# Substitutions in a minibinder against 5-formyltetrahydrofolate cyclo-ligase

The starting design is a 64-residue minibinder set against a strand and neighbouring helices of 5-formyltetrahydrofolate cyclo-ligase from Thermoactinomycetaceae. All structures and outcomes here are computed predictions, plausible but untested by experiment.

Target: MSDKRSLRQRLLQVRNQLAPGYMSECSEQICRTLVQLPIFQEAESILFYMPFRNEVDVKPAMNAAWKQGKEVILPKAYPEDRSMRCFRVKDLAELKTGAYGIAEPPEDREREVKPRQIPLVIVPGVAFDREGYRLGYGGGYYDRFFAAQSLNSKRVGVAFPEQIVETVFPEEHDQRMDVIITSHELFTLSSR

Starting binder: MRRIRISPDELDELRRAAIELGYAERDAVPVLMEIMEREAERALAAGRDGRVTAEELLRALRRE

The predicted pose of the binder on its target:
């Protein structure tokens, strides 16, 4: 527990020191790799996240998904129970400022998507290790999301190179990413 | 995990090389992913950490 907190603080400081131009270039490179992968090309719907502060900017991949006729899905956070619900979004103009200052979809029942129906999830993080484990922000939203659903979805972590570490101190029930993408490396689990 | 040192420009070059060798455009990246997995397995078996480069992938692609 304390090892994760120390690592989180260190990596957030590292990320905060990255130059905006470097982050933009890395984000574009990550998205260009992502959209070429079979798991992206084959998915009819994709859960993204809205980039916040110095996260990898996945908006270029969202735009590509829209242009390809895929469903783009974004989360809305509910601080009361630290849950996330998923909603289809047709463009960024539909978003409203949400609980943490992050742009979120409006709560529209006709657009809500059950997490089990989403074949691909694009996942942010503070760090990822070389075994595929993720360190989040400490609020537990993605941890609860994955644990509660026992999802069959593919999970793609996106990270700046500086966010790849030796270990994130994974616990027994932590779940691995299927793929991690940086600007110059691709990490994959064996499909078989 | 398997580690492939590859940029999007390098992936694009490999995709084009696959097409020049006769693969259909829709098959080029899937074939490259299969090759990546095989080459990473070989690297792990040889006591390496599964690290594979774009140049190694190109050579493996040409052997297909």
């Amino acid at each position: 527990m304390s090892d994760k907190r120390s690592l989180r603080q260190r990596l957030l400081q590292v990320r905060n020191q990255l130059a905006p131009g470097y982050m933009s270039e890395c984000s574009e490179q990550i998205c260009r790799t992502l959209v070429q992968l079979p798991i992206f090309q084959e998915a009819e719907s994709i859960l993204f996240y809205m980039p916040f502060r110095n996260e990898v900017d996945v908006k270029p991949a969202m735009n590509a998904a829209w242009k390809q006729g895929k469903e783009v899905i974004l989360p809305k956070a509910y601080p009361e129970d630290r849950s996330m619900r998923c909603f289809r979004v047709k463009d960024l103009a539909e978003l409203k400022t949400g609980a943490y200052g992050i742009a979120e979809p409006p709560e529209d029942r006709e657009r809500e998507v059950k997490p089990r129906q989403i074949p691909l999830v694009i996942v942010p993080g503070v760090a990822f290790d070389r075994e595929g484990y993720r360190l989040g922000y400490g609020g537990g939203y993605y941890d609860r999301f994955f644990a509660a659903q026992s999802l069959n979805s593919k999970r793609v972590g996106v990270a700046f190179p500086e966010q790849i570490v030796e270990t994130v101190f994974p616990e027994e029930h932590d779940q691995r990413m299927d793929v991690i993408i940086t600007s110059h490396e691709l990490f994959t689990l064996s499909s078989r | 995990m398997r580690r492939i040192r590859i940029s999007p420009d390098e992936l694009d070059e490999l995709r084009r090389a696959a097409i020049e060798l006769g693969y259909a455009e829709r098959d080029a990246v899937p074939v490259l992913m299969e090759i990546m997995e095989r080459e990473a397995e070989r690297a792990l078996a040889a006591g390496r950490d599964g690290r594979v480069t774009a140049e190694e992938l190109l050579r493996a692609l040409r052997r297909e």

The binder's Arg2, Ile4 and Ile6 pair through backbone hydrogen bonds with target Thr188, Leu186 and His184, while binder Met1 nestles beside target Phe187. Binder Arg3 and Asp9 form salt bridges with target Glu185 and Arg32, and the binder's helices rest against target Gln36 and Pro38.

Each mutant is made from, and compared with, the parent: the best design so far. Substitutions always belong to the binder.

## Asp9Asn and Leu11Val

This mutant scores far below the parent, with no reliable pose. Asparagine lacks the charge that pairs with target Arg32, and valine shortens the side chain meeting target Gln36. Either loss could matter.

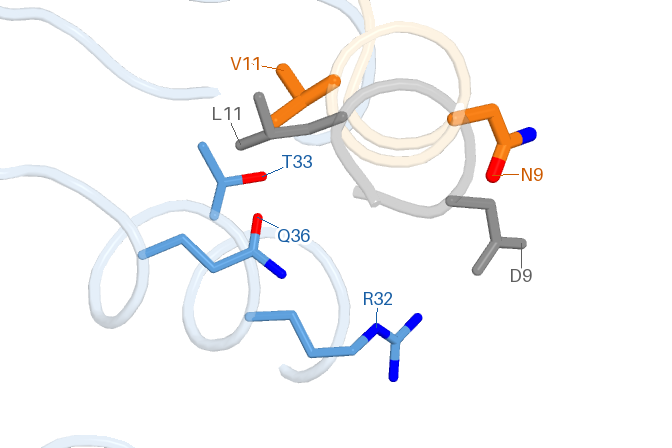
Asp9Asn and Leu11Val beside target Arg32, Thr33 and Gln36, with old side chains gray, new ones orange and target residues blue. Throughout, dashed lines are the polar contacts of just the one model drawn; the discussion ignores those that don't recur across predictions.

## Ile6Leu and Leu11Ser

The pair is predicted to be very harmful, and the binder's placement becomes uncertain. Leucine could still offer the backbone bond to target His184, but small, polar serine may be a poor replacement against target Gln36.

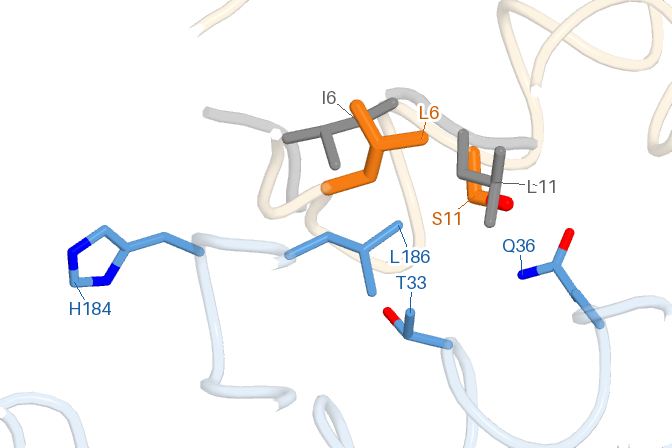
Ile6Leu and Leu11Ser overlaid on the parent's pose, near target Gln36 and His184.

## Arg2Phe and Ile6Tyr

These substitutions come out far behind in the prediction. Phenylalanine cannot reproduce arginine's side-chain hydrogen bond to target Ser190, and tyrosine adds bulk near target His184. Without a dependable pose, both explanations remain guesses.

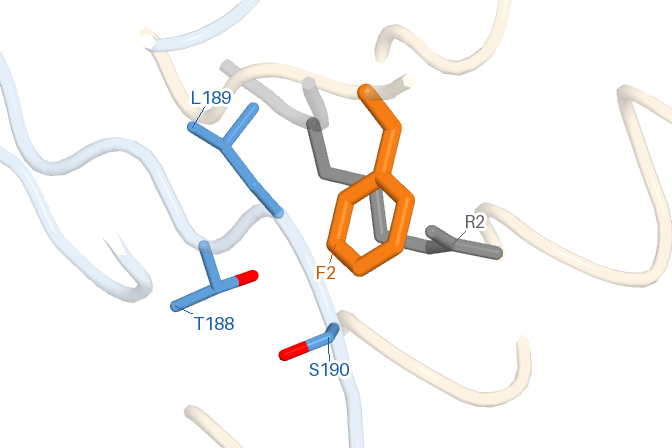
Arg2Phe beside target Thr188, Leu189 and Ser190.

## Arg3Glu, Arg5Tyr and Pro8His

By the score, this mutant is greatly inferior, and its position is unresolved. Glutamate may repel target Glu185, arginine's former partner. Histidine replaces the compact ring against target Gln29 and Arg32, while binder Arg5 has little contact to lose.

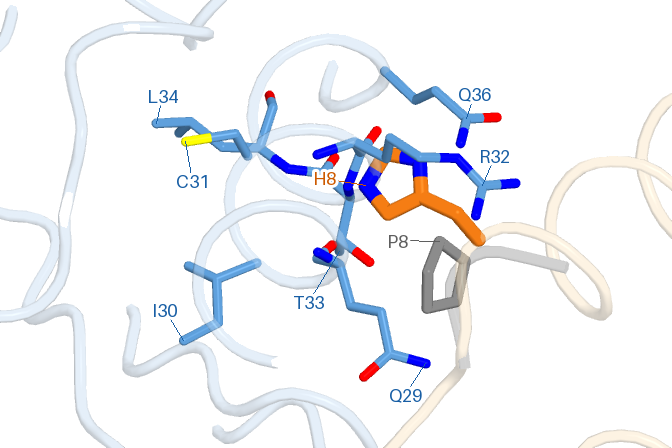
Pro8His overlaid on the parent's pose, near target Gln29 and Arg32.

## Ile4Met, Val29Trp and Glu37Lys

Together these are expected to reduce affinity sharply. They alter side chains lying against target Leu186 and Pro38 and remove the glutamate that bonds to target Ser191. No trustworthy pose emerges to show which matters most.

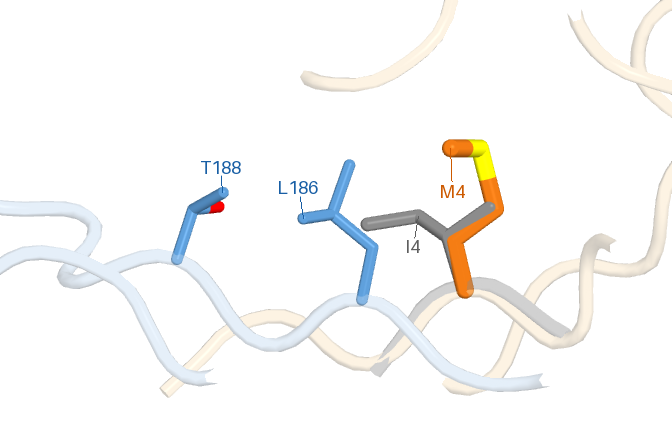
Ile4Met beside target Leu186 and Thr188.

## Arg3Tyr, Leu11Ile and Met33Ala

The triple mutant scores far below the parent and cannot be placed reliably. Tyrosine gives up the charge facing target Glu185, and alanine probably cannot cover target Pro38 and Leu186 as methionine does. Isoleucine, beside target Gln36, is chemically the mildest change.

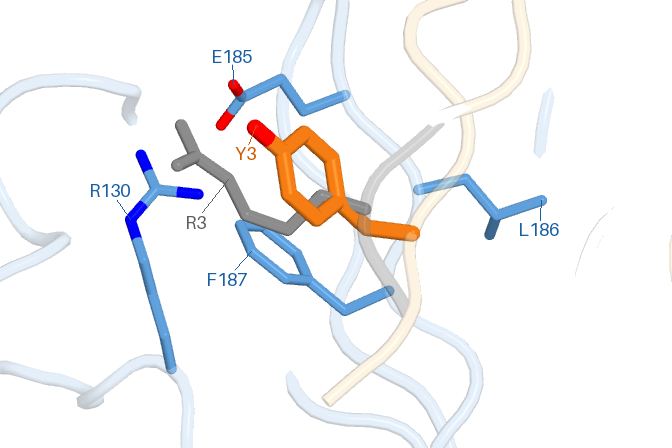
Arg3Tyr beside target Arg130, Glu185 and Phe187.

## Met33Trp and Glu37Ile

This pair comes out ahead in the prediction and is carried forward. Tryptophan keeps methionine's contact with target Pro38, trades target Leu186 for Leu37 and Arg192, and hydrogen-bonds to the latter's backbone. Isoleucine rests against target Ser191, replacing a hydrogen bond.

Elsewhere, binder Arg2 and Ile6 gain packing against target Thr188 and Leu186, while binder Met1 and Pro30 lose it against target Ile180 and Pro38. Broader nonpolar coverage may explain the gain, though neither substitution is tested alone.

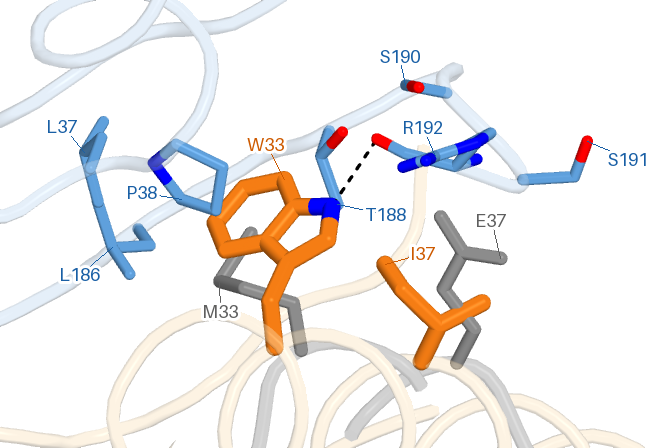
Met33Trp and Glu37Ile beside target Leu37, Pro38, Ser191 and Arg192.

## Arg3Ile and Arg15Ser

The mutant is inferior to the new parent by the score. Isoleucine still meets target Phe187 but loses the salt bridge to target Glu185. That seems the likelier cost, since binder position 15 only grazes target Gln36 before and after.

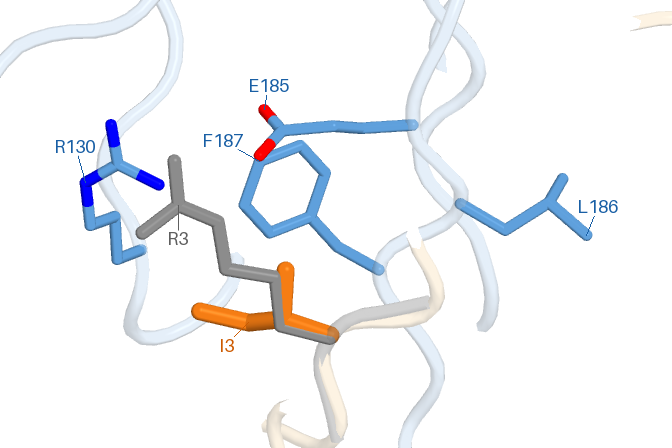
Arg3Ile beside target Glu185 and Phe187.

## Ile4Asn and Asp9Gln

These substitutions are predicted to be severely harmful, leaving no credible pose. Asparagine favors strands less than isoleucine and may unsettle the pairing with target Leu186. Neutral glutamine cannot form the salt bridge to target Arg32.

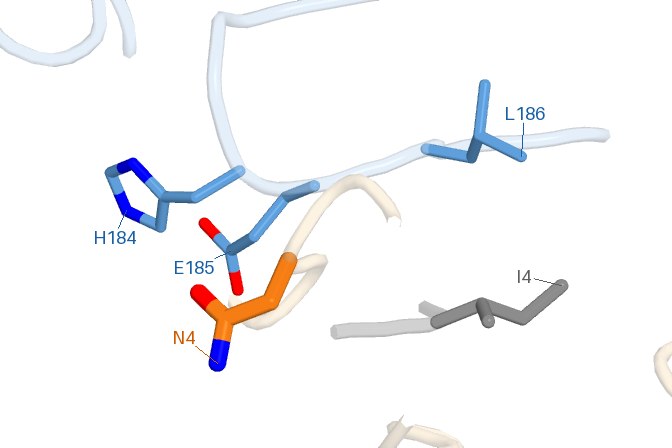
Ile4Asn overlaid on the parent's pose, near target His184, Glu185 and Leu186.

## Arg3Leu and Ile6Val

This mutant scores below the parent. Leucine touches target Glu185 and Phe187 without a salt bridge, and the shorter valine keeps its backbone bond but loses packing against target Leu186. Removing a positive charge near target Arg130 apparently does not compensate.

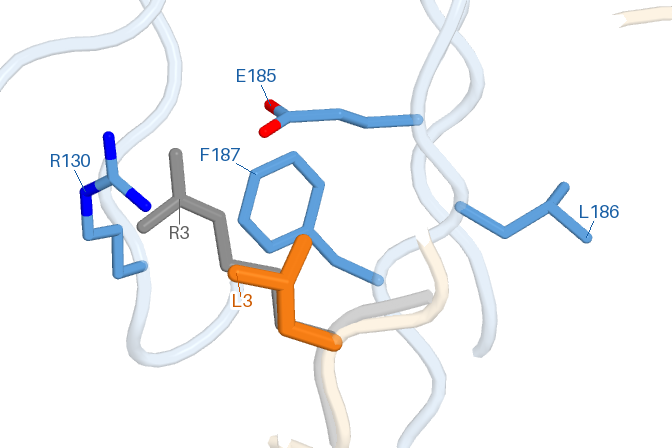
Arg3Leu beside target Arg130, Glu185 and Phe187.

## Leu11Ile, Val29Ser and Pro30Arg

The three are expected to enhance affinity, and all join the parent. Isoleucine reaches target Thr33 as well as Gln36. Serine exchanges packing against target Pro38 for hydrogen bonds to the target's Gln41 and Gln36 backbone, suggesting that a small polar group suits this spot.

Arginine, like the proline before it, only brushes target Pro38. Binder Met36 and Ile37 also gain contact with target Leu186 and Thr188. The credit cannot be assigned to any one substitution.

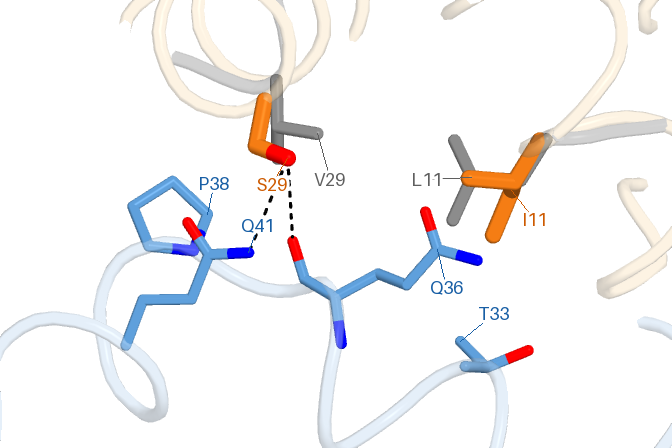
Val29Ser and Leu11Ile beside target Thr33, Gln36, Pro38 and Gln41.

## Met1Gln and Arg3Phe

In the prediction this pair falls far behind, with no settled placement. Glutamine puts a polar amide where methionine lies against target Arg130, Glu131 and Leu189, and phenylalanine cannot make the salt bridge to target Glu185. Both may contribute.

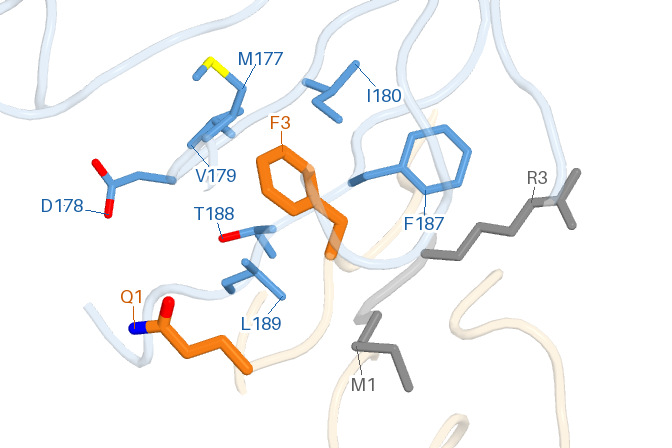
Met1Gln and Arg3Phe overlaid on the parent's pose, near target Val179, Phe187 and Leu189.

## Glu34Asp and Thr53Asp

This mutant is superior by the score and becomes the parent. Neither aspartate makes a lasting target contact, and previously only the glutamate skims target Arg192. Binder Arg30 gains a salt bridge to target Glu42, so the benefit may be indirect, but the contacts do not show how it arises.

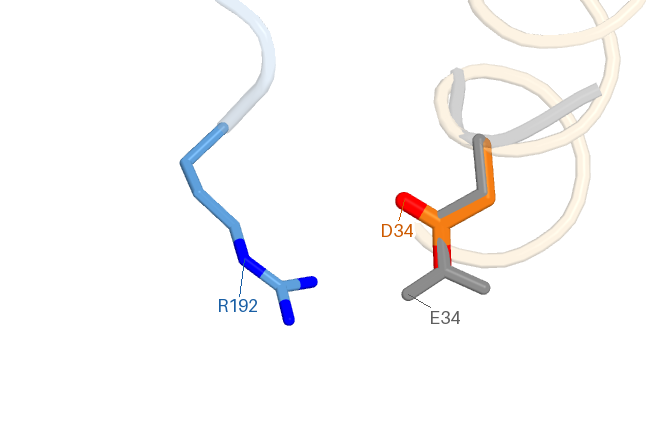
Glu34Asp beside target Arg192.

## Ile4Val, Ile6Met and Ser7Gln

The combination scores far below the parent. Backbone bonds to target Leu186 and His184 survive, and glutamine adds contact with the latter. However, methionine loses isoleucine's packing against target Leu186, and binder Asp12 loses a salt bridge to target Arg32. Strand pairing alone appears insufficient.

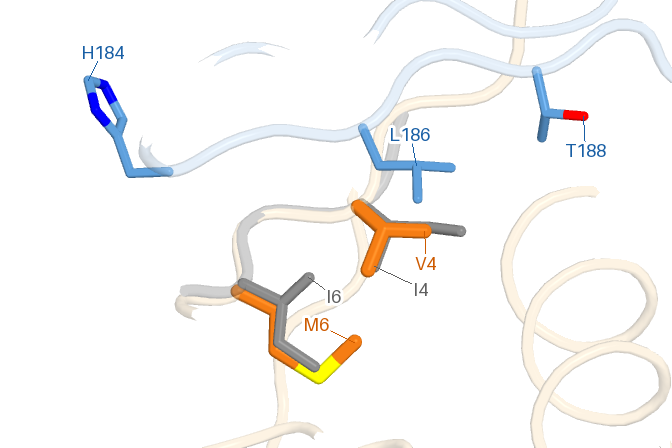
Ile6Met and Ile4Val beside target His184, Leu186 and Thr188.

## Met1Asn and Pro8Asp

A large reduction in affinity is expected from this pair, and the pose is uncertain. Short, polar asparagine probably cannot match methionine's packing around target Phe187 and Leu189. Aspartate could attract target Arg32, but sacrifices the proline ring lying against it and target Gln29.

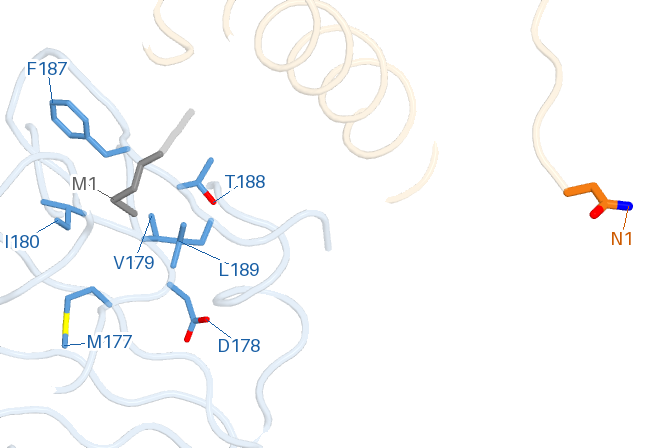
Met1Asn overlaid on the parent's pose, near target Val179, Phe187 and Leu189.

## Arg2Asp and Ile11Thr

These substitutions are predicted to be strongly harmful. Aspartate keeps the backbone bond to target Thr188 but loses arginine's packing there and its hydrogen bond to the backbone of target Leu189. Threonine retains target Gln36 but loses Thr33. The thinner contact at both sites plausibly adds up.

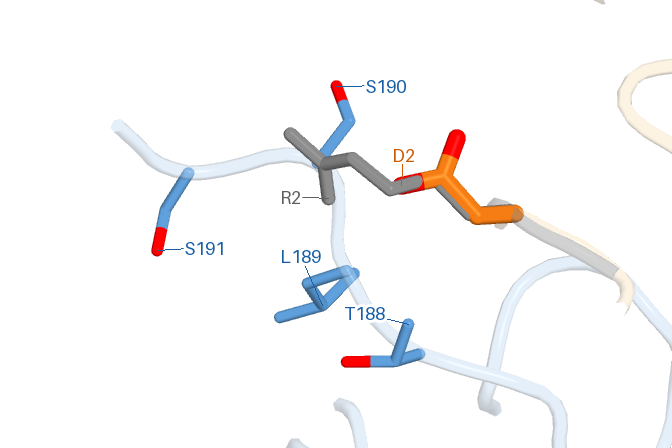
Arg2Asp beside target Thr188, Leu189 and Ser190.

## The final design and what the target favors

The best design carries Leu11Ile, Val29Ser, Pro30Arg, Met33Trp, Glu34Asp, Glu37Ile and Thr53Asp. It scores far above the start, with a confidently predicted interface.

Final binder: MRRIRISPDEIDELRRAAIELGYAERDASRVLWDIMIREAERALAAGRDGRVDAEELLRALRRE

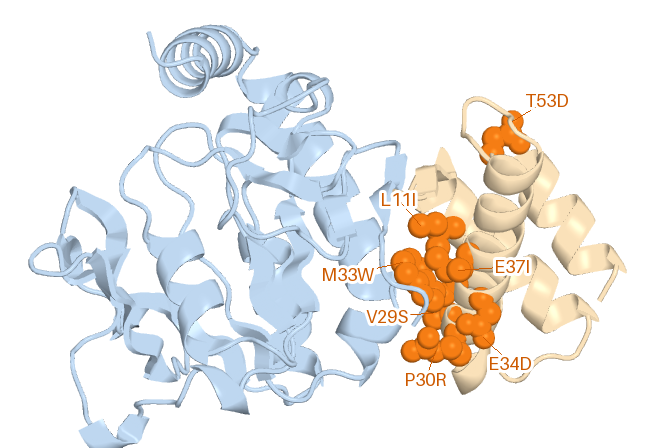
The final complex, with the target pale blue, the binder pale orange and side chains that differ from the start as orange spheres.

The predictions favor a binder strand paired with target residues 184 to 188 and supported by its original side chains: a long nonpolar methionine at position 1, arginines at 2 and 3, and branched isoleucines at 4 and 6. On the binder's first helix, they favor compact Pro8, acidic Asp9 and Asp12 facing target Arg32, and nonpolar Ile11 against target Thr33 and Gln36.

The second helix holds most of the retained changes. Here the predictions favor a small hydrogen-bonding side chain at 29, a positive charge at 30 near target Glu42, a large aromatic at 33 over target Leu37 and Pro38, and a nonpolar group at 37 against target Thr188.

They disfavor removing the charges that face target Glu185 and Arg32, or placing polar residues at binder positions 1, 4 and 11. Because every mutant combines substitutions, each single-position preference remains an inference.